The binder covered a patch of helix, strand and loop on the glycosyl transferase-like domain of a bacterial YkvP/CgeB spore protein. All structures and outcomes here are model predictions rather than experimental results.

Target: MPAGVLESECYLGTPQERFKKDIIFVGSYGYHPEWNYRPQLIDWLKNTYGDRFQRFAGDCKYGTIRGGALNDLYASAKVVIGDSLCIGFNYPHYISDRLFETTGRGGFIIFPYIVGIGNYFKLGSELITYDYGDFDSLKKLIDFYVNNNEEREKIQIAGHRRTKKDHTYRNRIEKIFSILKEEGAIE

Starting nanobody: QVQLQESGGGLVQAGGSLRLSCAASGHTLSRSTVGWFRQAPGKEREFVGAIWVLVEITSYADSVKDRFTISRDNAKNTVYLEMNNLKPEDTAVYYCAAREYTLHNRGRPDRYDYWGQGTQVTVSS

In silico complex, binder last:
């Protein structure tokens, strides 16, 4: 079963002036010692976009954003950049909770392509992906969606609706019980 | 009904240039990925290049990189393949194809939903 988002967290926040930013990343710089893409991505974002980019985590000035403030952050920032937190790089179908948490809380995320991700989102309509390590394409995508509010909001709303419909932890629990009933493990 | 139509093929001398067009009716290309493929006699259809039309992100096969350019004109609902410094090995039937979504698996013909009829490009030595 893939990760998901809590139903109670799956709502659109309220824009806040203090959170306005073109591009954000939510997460620690050096989260996992074997996952060196995240530092490369964060450094590239800072070098490319300067003050238009902001990271939010406990290891930086703005700290960790939690609860409803995170929904408000996602309502205030234009583009969220995700990474894939795959330990060992042999988990081709692993989709981290960051994806579903971001779309569920109403963020517009550009996320690295992972085999099987199209089973959860209609790519191009509900979610924007880029090829792992392809910073040239990532830059073009960021620049386009920062400057095209209508196109960005179509994707953001569609991805949020899809997450609320299909990708909450309630959805995951209901699926588990459905499988158990089919196999006769419960009534 | 969705139709894609290539045009601009023909005979050209080696080192010359051609510009192919892929025009669509019944379908708006601006939200599509358009791929160009080619097939020489006795060979499998091969990927040439693709464009995610909305954001104009392109990619190319190594064999044509730096010689071919893909562009679009959203007002005309048309994608172009500009081919420069043509070589005899570029001789083939060129097809455009369209799919929704992204550039992922762009080199796989089975991932494209709509296909043109093809246009012949012949490069003489």
């Amino acid at each position: 079963m893939p990760a998901g988002v809590l139903e109670s967290e799956c709502y659109l926040g309220t824009p806040q002036e203090r959170f306005k930013k073109d591009i954000i990343f939510v997460g620690s710089y050096g989260y996992h010692p074997e996952w060196n893409y995240r530092p490369q991505l964060i450094d590239w974002l800072k070098n490319t976009y300067g003050d238009r980019f902001q990271r939010f985590a406990g290891d930086c000035k703005y700290g960790t954003i939690r609860g409803g403030a995170l929904n408000d952050l996602y309502a205030s920032a234009k583009v969220v950049i995700g990474d894939s937190l795959c330990i060992g790089f042999n988990y081709p179908h692993y989709i981290s909770d960051r994806l579903f948490e971001t779309t569920g809380r109403g963020g517009f995320i550009i996320f690295p392509y992972i085999v099987g991700i199209g089973n959860y989102f209609k790519l191009g309509s509900e979610l924007i992906t880029y090829d792992y390590g392809d910073f040239d394409s990532l830059k073009k995508l960021i620049d386009f969606y920062v400057n095209n509010n209508e196109e960005r909001e179509k994707i953001q709303i569609a991805g949020h609706r899809r997450t609320k419909k299909d990708h909450t932890y309630r959805n995951r629990i209901e699926k588990i019980f459905s499988i158990l009933k089919e196999e006769g493990a419960i009534e | 009904q969705v139709q894609l139509q290539e045009s601009g093929g023909g005979l050209v001398q080696a080192g010359g240039s051609l510009r192919l067009s892929c025009a669509a009716s019944g379908h708006t290309l601006s939200r599509s990925t358009v791929g160009w493929f080619r097939q020489a006699p006795g060979k499998e259809r091969e990927f040439v290049g693709a464009i995610w039309v909305l954001v104009e992100i392109t990619s190319y096969a190594d064999s044509v990189k730096d010689r071919f350019t893909i562009s679009r004109d959203n007002a005309k609902n048309t994608v172009y393949l500009e081919m420069n410094n043509l070589k005899p090995e570029d001789t083939a039937v060129y097809y455009c194809a369209a799919r929704e979504y992204t550039l992922h698996n762009r080199g796989r013909p089975d991932r494209y939903d709509y296909w043109g009829q093809g246009t012949q490009v012949t490069v003489s030595s």

Numbering is sequential along each chain, with no antibody scheme; residues named from 113 upward are the target's, and lower ones the binder's. Initially, CDR2 lay against the helix bearing K140, L141 and F144, while CDR3 reached the loops around Y113, K122 and D131.

## Y101K

In CDR3, Y101 rested against target K122 and L123. The Y101K mutant was predicted to bind about as strongly as the start and was not kept. Lysine packed on G124 and hydrogen-bonded to its backbone, perhaps offsetting the lost ring contacts and a lost R31–E151 salt bridge.

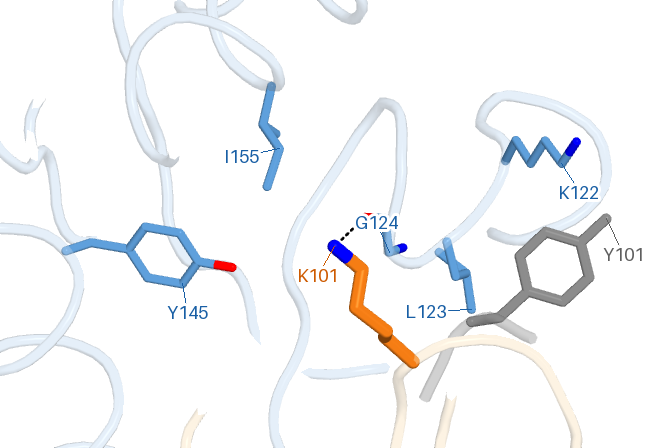
Y101K near target K122, L123 and G124, with the old side chain gray, the new one orange and target residues blue. These views use one predicted model apiece and draw its polar contacts as dashes; the discussion ignores those that don't recur across predictions.

## I57L and H104Y

I57 in CDR2 contacted S137, K140 and L141; H104 in CDR3 leaned on Y113. The mutant associated less readily than the start in the model. Y104 added contact with L123, but L57 lost L141, possibly because leucine branches farther from the backbone. Either mutation could have been responsible.

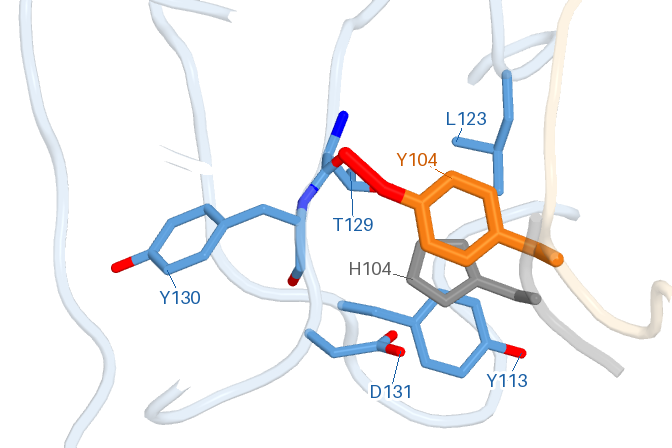
H104Y beside target Y113, L123 and D131.

## E56L and Y101F

E56 in CDR2 only grazed K140, and Y101 lay on K122 and L123. This mutant was computed to be neither stronger nor weaker, so the start stayed. L56 made no lasting contact and F101 moved onto G124, suggesting that neither the acid nor the hydroxyl mattered much in this setting.

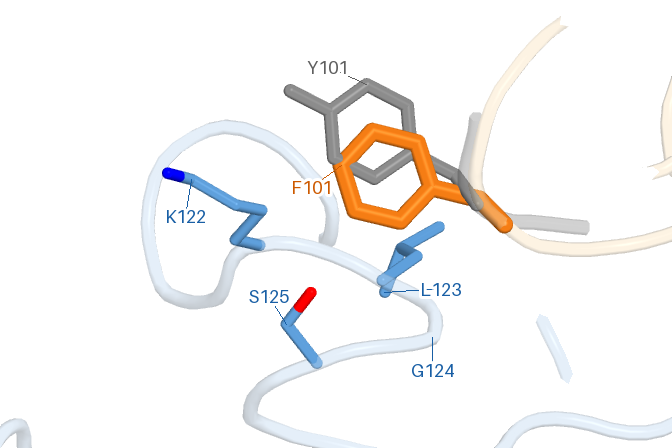
Y101F alongside target K122, L123 and G124.

## Y101T and T102G

Beside Y101 and its K122 and L123 contacts, T102 brushed L123, G124 and T129. The mutant was predicted to bind tighter and became the best design so far. T101 packed on G124 and hydrogen-bonded to its backbone, while G102 had no steady partner. Lysine had made the same contacts without benefit, so glycine's flexibility may have helped, though it was not tested alone.

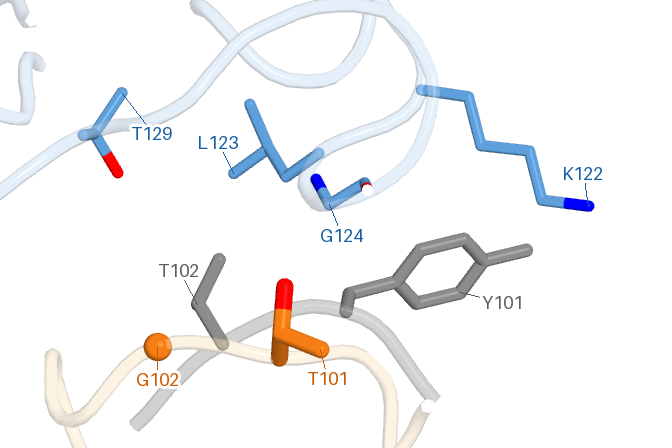
Y101T and T102G near target L123, G124 and T129.

## R99G

R99, early in CDR3, had no stable contact with the target. R99G was expected to bind more strongly and was carried forward. Glycine made no contact either, so the interface offered no explanation; the loop may simply have settled more easily.

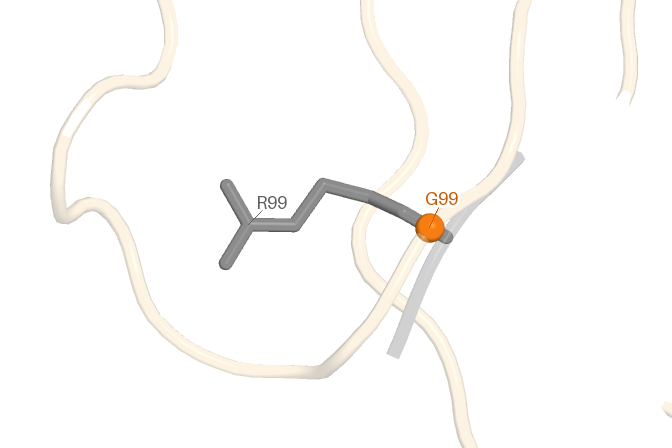
R99G, with no target residue close enough to draw.

## W52Y

W52 in CDR2 lay across hydrophobic I128 and L141. The W52Y mutant associated less readily in the model than the best design so far. Tyrosine kept L141 and hydrogen-bonded to Y145 but lost I128, and CDR3 lost hydrogen bonds to G124 and D131. The broader indole probably filled this spot better.

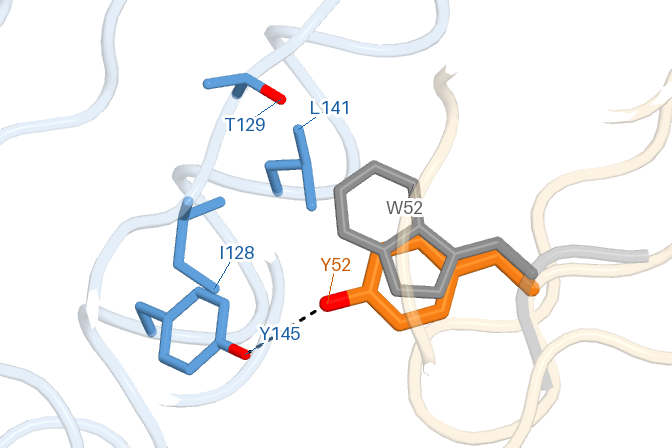
W52Y among target I128, L141 and Y145.

## R31K and L103I

In the best design so far, R31 of CDR1 had no steady partner, and L103 of CDR3 skimmed D131 and S137. The mutant was the weaker predicted binder. K31 sat near the like-charged K154, I103 made no lasting contact, and both H104 and R106 lost their bonds to D131. Repulsion or a disturbed CDR3 could explain it.

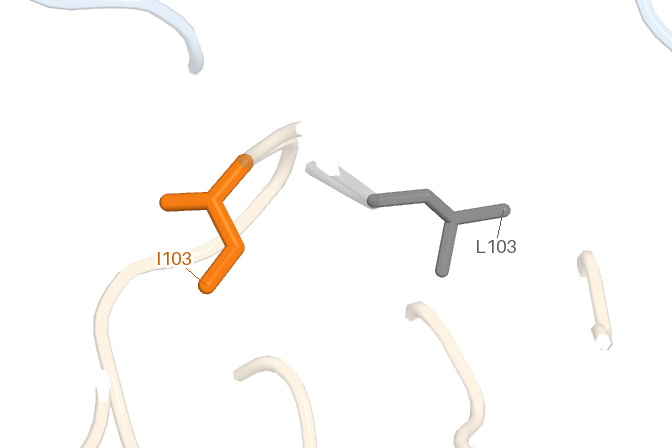
L103I, with the old binder laid onto the new pose and no target residue near enough to draw.

## R31Y and V55L

R31 was still unengaged, while V55 in CDR2 nestled against L141 and F144. Predicted binding fell sharply. Y31 reached F144 and E151, but L55 left F144 for S137 and K140, keeping L141. I57 lost S137, and the H104 and R106 bonds to D131 disappeared. The longer leucine may have crowded its neighbor, although tyrosine's part could not be separated.

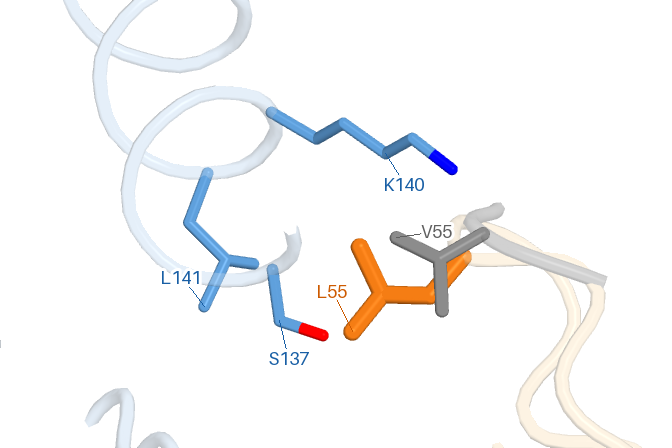
V55L against target S137, K140 and L141, with the old binder laid onto the new pose.

## L54F and H104Y

L54 in CDR2 sat on F144; H104 touched Y113 and hydrogen-bonded to D131 through its backbone. The mutant probably bound far less strongly. The model could not place it reliably, so its contacts could not explain the drop, although H104Y had now appeared in two poorer mutants.

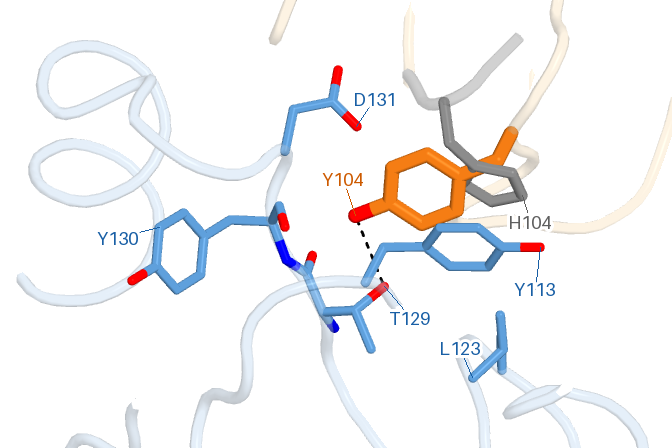
H104Y in the vicinity of target Y113, T129 and D131.

## T101Y, L103Q and P109E

Within CDR3, T101 packed on G124 and hydrogen-bonded to the L123 and G124 backbone, L103 skimmed D131 and S137, and P109 had no steady contact. The mutant associated more readily in the model and became the best design so far.

The restored Y101 now packed on G124 and I128, which W52 gave up, and hydrogen-bonded to Y145. Q103 bonded to the L123 backbone, while E109 stayed unengaged. E100 gained a salt bridge with K122, and H104 gained Y130 packing and hydrogen bonding to T129, though it lost its backbone bond to D131. This network probably underlay the gain, but no single mutation could be credited.

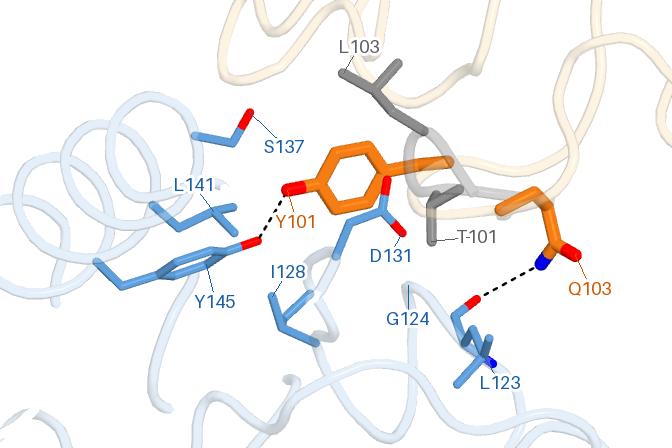
T101Y and L103Q among target L123, G124, I128 and Y145.

## L54Y and I57V

L54 covered F144, and I57 spanned S137, K140 and L141. The mutant was computed to be much the weaker binder, with no trustworthy pose to show why. As with L54F, a ring at 54 may have been too bulky, but both came with a second mutation.

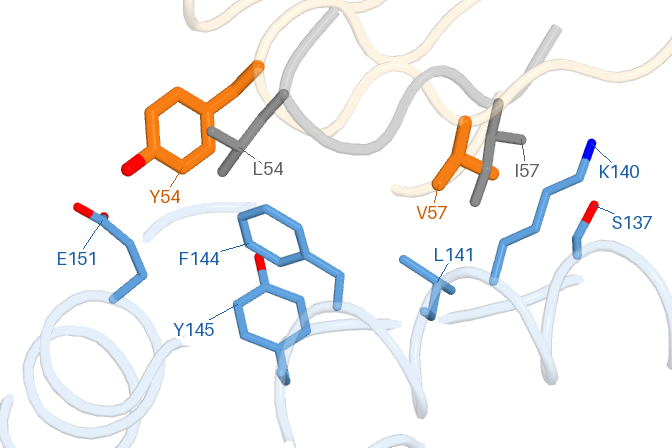
I57V and L54Y near target S137, K140, L141 and F144.

## E56A, E100Q and H104W

E56 grazed K140 and E100 paired with K122. H104 packed on Y113, T129 and Y130 and hydrogen-bonded to T129 and D131. The mutant was predicted to bind far more weakly, and its pose shifted. A56 still grazed K140, neutral Q100 lost the salt bridge, W104 bonded to S137 instead, and Y101 left I128 and Y145. Lost charge and added bulk were both plausible causes.

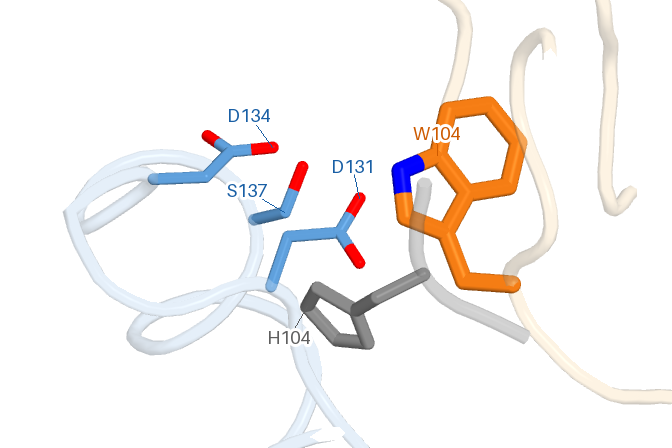
H104W near target D131, D134 and S137, with the old binder laid onto the new pose.

## E56D and Y101N

E56 lay at the edge of K140, whereas Y101 engaged G124, I128 and Y145. Much weaker binding was expected for this mutant. D56 gained a backbone hydrogen bond with K140, but N101 merely brushed L123 and G124, and H104 lost hydrogen bonds to T129 and D131. Small residues had been tolerated at 101 earlier, so the remodeled loop may have come to rely on the ring.

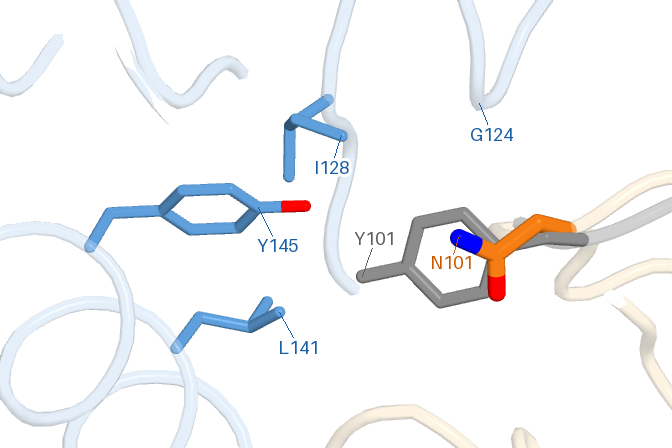
Y101N facing target G124, I128 and Y145.

## L54H, Y101W and N105P

L54 rested on F144, Y101 bridged G124, I128 and Y145, and N105 in CDR3 lightly touched Y113. The mutant associated far less readily in the model, in a shifted pose. H54 left F144, W101 packed on L123, G124 and I128 without the Y145 bond, and P105 had no steady contact. The R31–E151 and E100–K122 salt bridges also went. A more polar residue at 54, a larger ring or a stiffer loop could each have contributed.

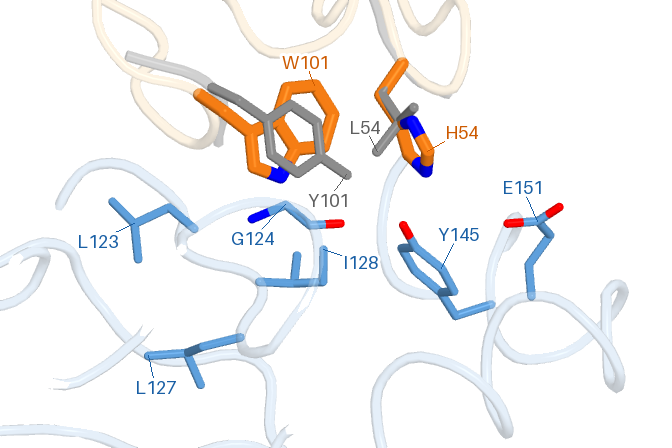
Y101W and L54H near target G124, I128, Y145 and E151, with the old binder laid onto the new pose.

## Q103R

Q103 hydrogen-bonded to the backbone of L123. Q103R was a much weaker predicted binder than the best design so far. Arginine scarcely reached L123, Y101 lost I128, and H104 lost Y130 and a hydrogen bond to T129. The shorter, neutral amide apparently helped hold the loop in register.

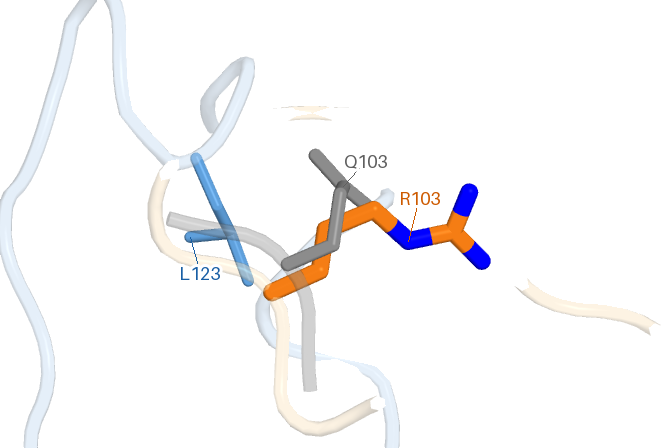
Q103R next to target L123.

## G102Y

G102 only just met L123 and G124. With G102Y, predicted binding was far weaker. Tyrosine found no steady partner, Y101 lost I128 and Y145, and Q103 lost its L123 bond. Glycine probably allowed a backbone shape that positioned both neighbors.

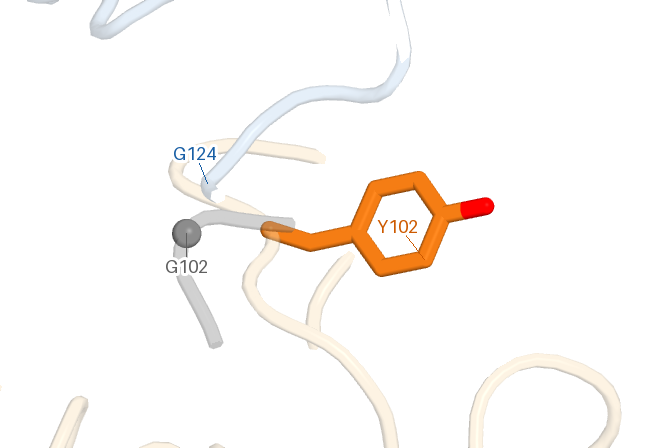
G102Y near target G124.

## The resulting design

The best design overall carried R99G, T102G, L103Q and P109E, with tyrosine back at 101. It was predicted to bind far better than the start, with a confidently modeled interface.

Final sequence: QVQLQESGGGLVQAGGSLRLSCAASGHTLSRSTVGWFRQAPGKEREFVGAIWVLVEITSYADSVKDRFTISRDNAKNTVYLEMNNLKPEDTAVYYCAAGEYGQHNRGREDRYDYWGQGTQVTVSS

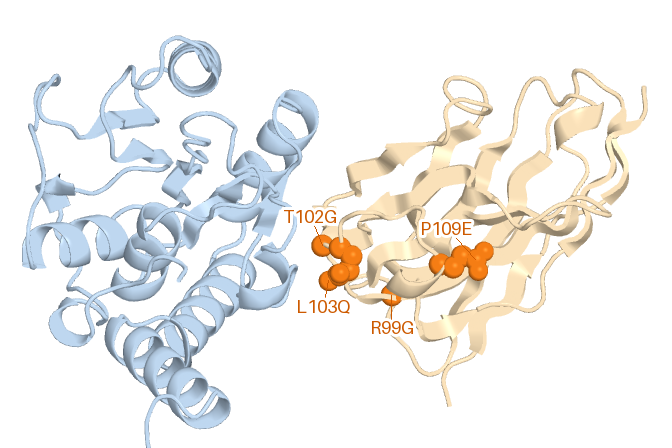
The final complex, with the target pale blue, the binder pale orange and side chains that differ from the start as orange spheres.

## What the target wants

The predictions favor hydrophobic CDR2 side chains on the target's helix: tryptophan at 52 on L141, and aliphatic L54, V55 and I57 across S137, K140, L141 and F144. In CDR3 they favor glycine at 99 and 102, tyrosine at 101 for I128 and Y145, glutamine at 103 for the L123 backbone, and histidine at 104 among Y113, T129, Y130 and D131. Binder R31 and E100 supply complementary charges for target E151 and K122.

The clearest things to avoid, each tested alone, are tyrosine at 52 or 102 and arginine at 103. Rings at 54, larger rings at 104 and reshaped side chains at 55 or 57 also fared poorly in the predictions, though always alongside other mutations.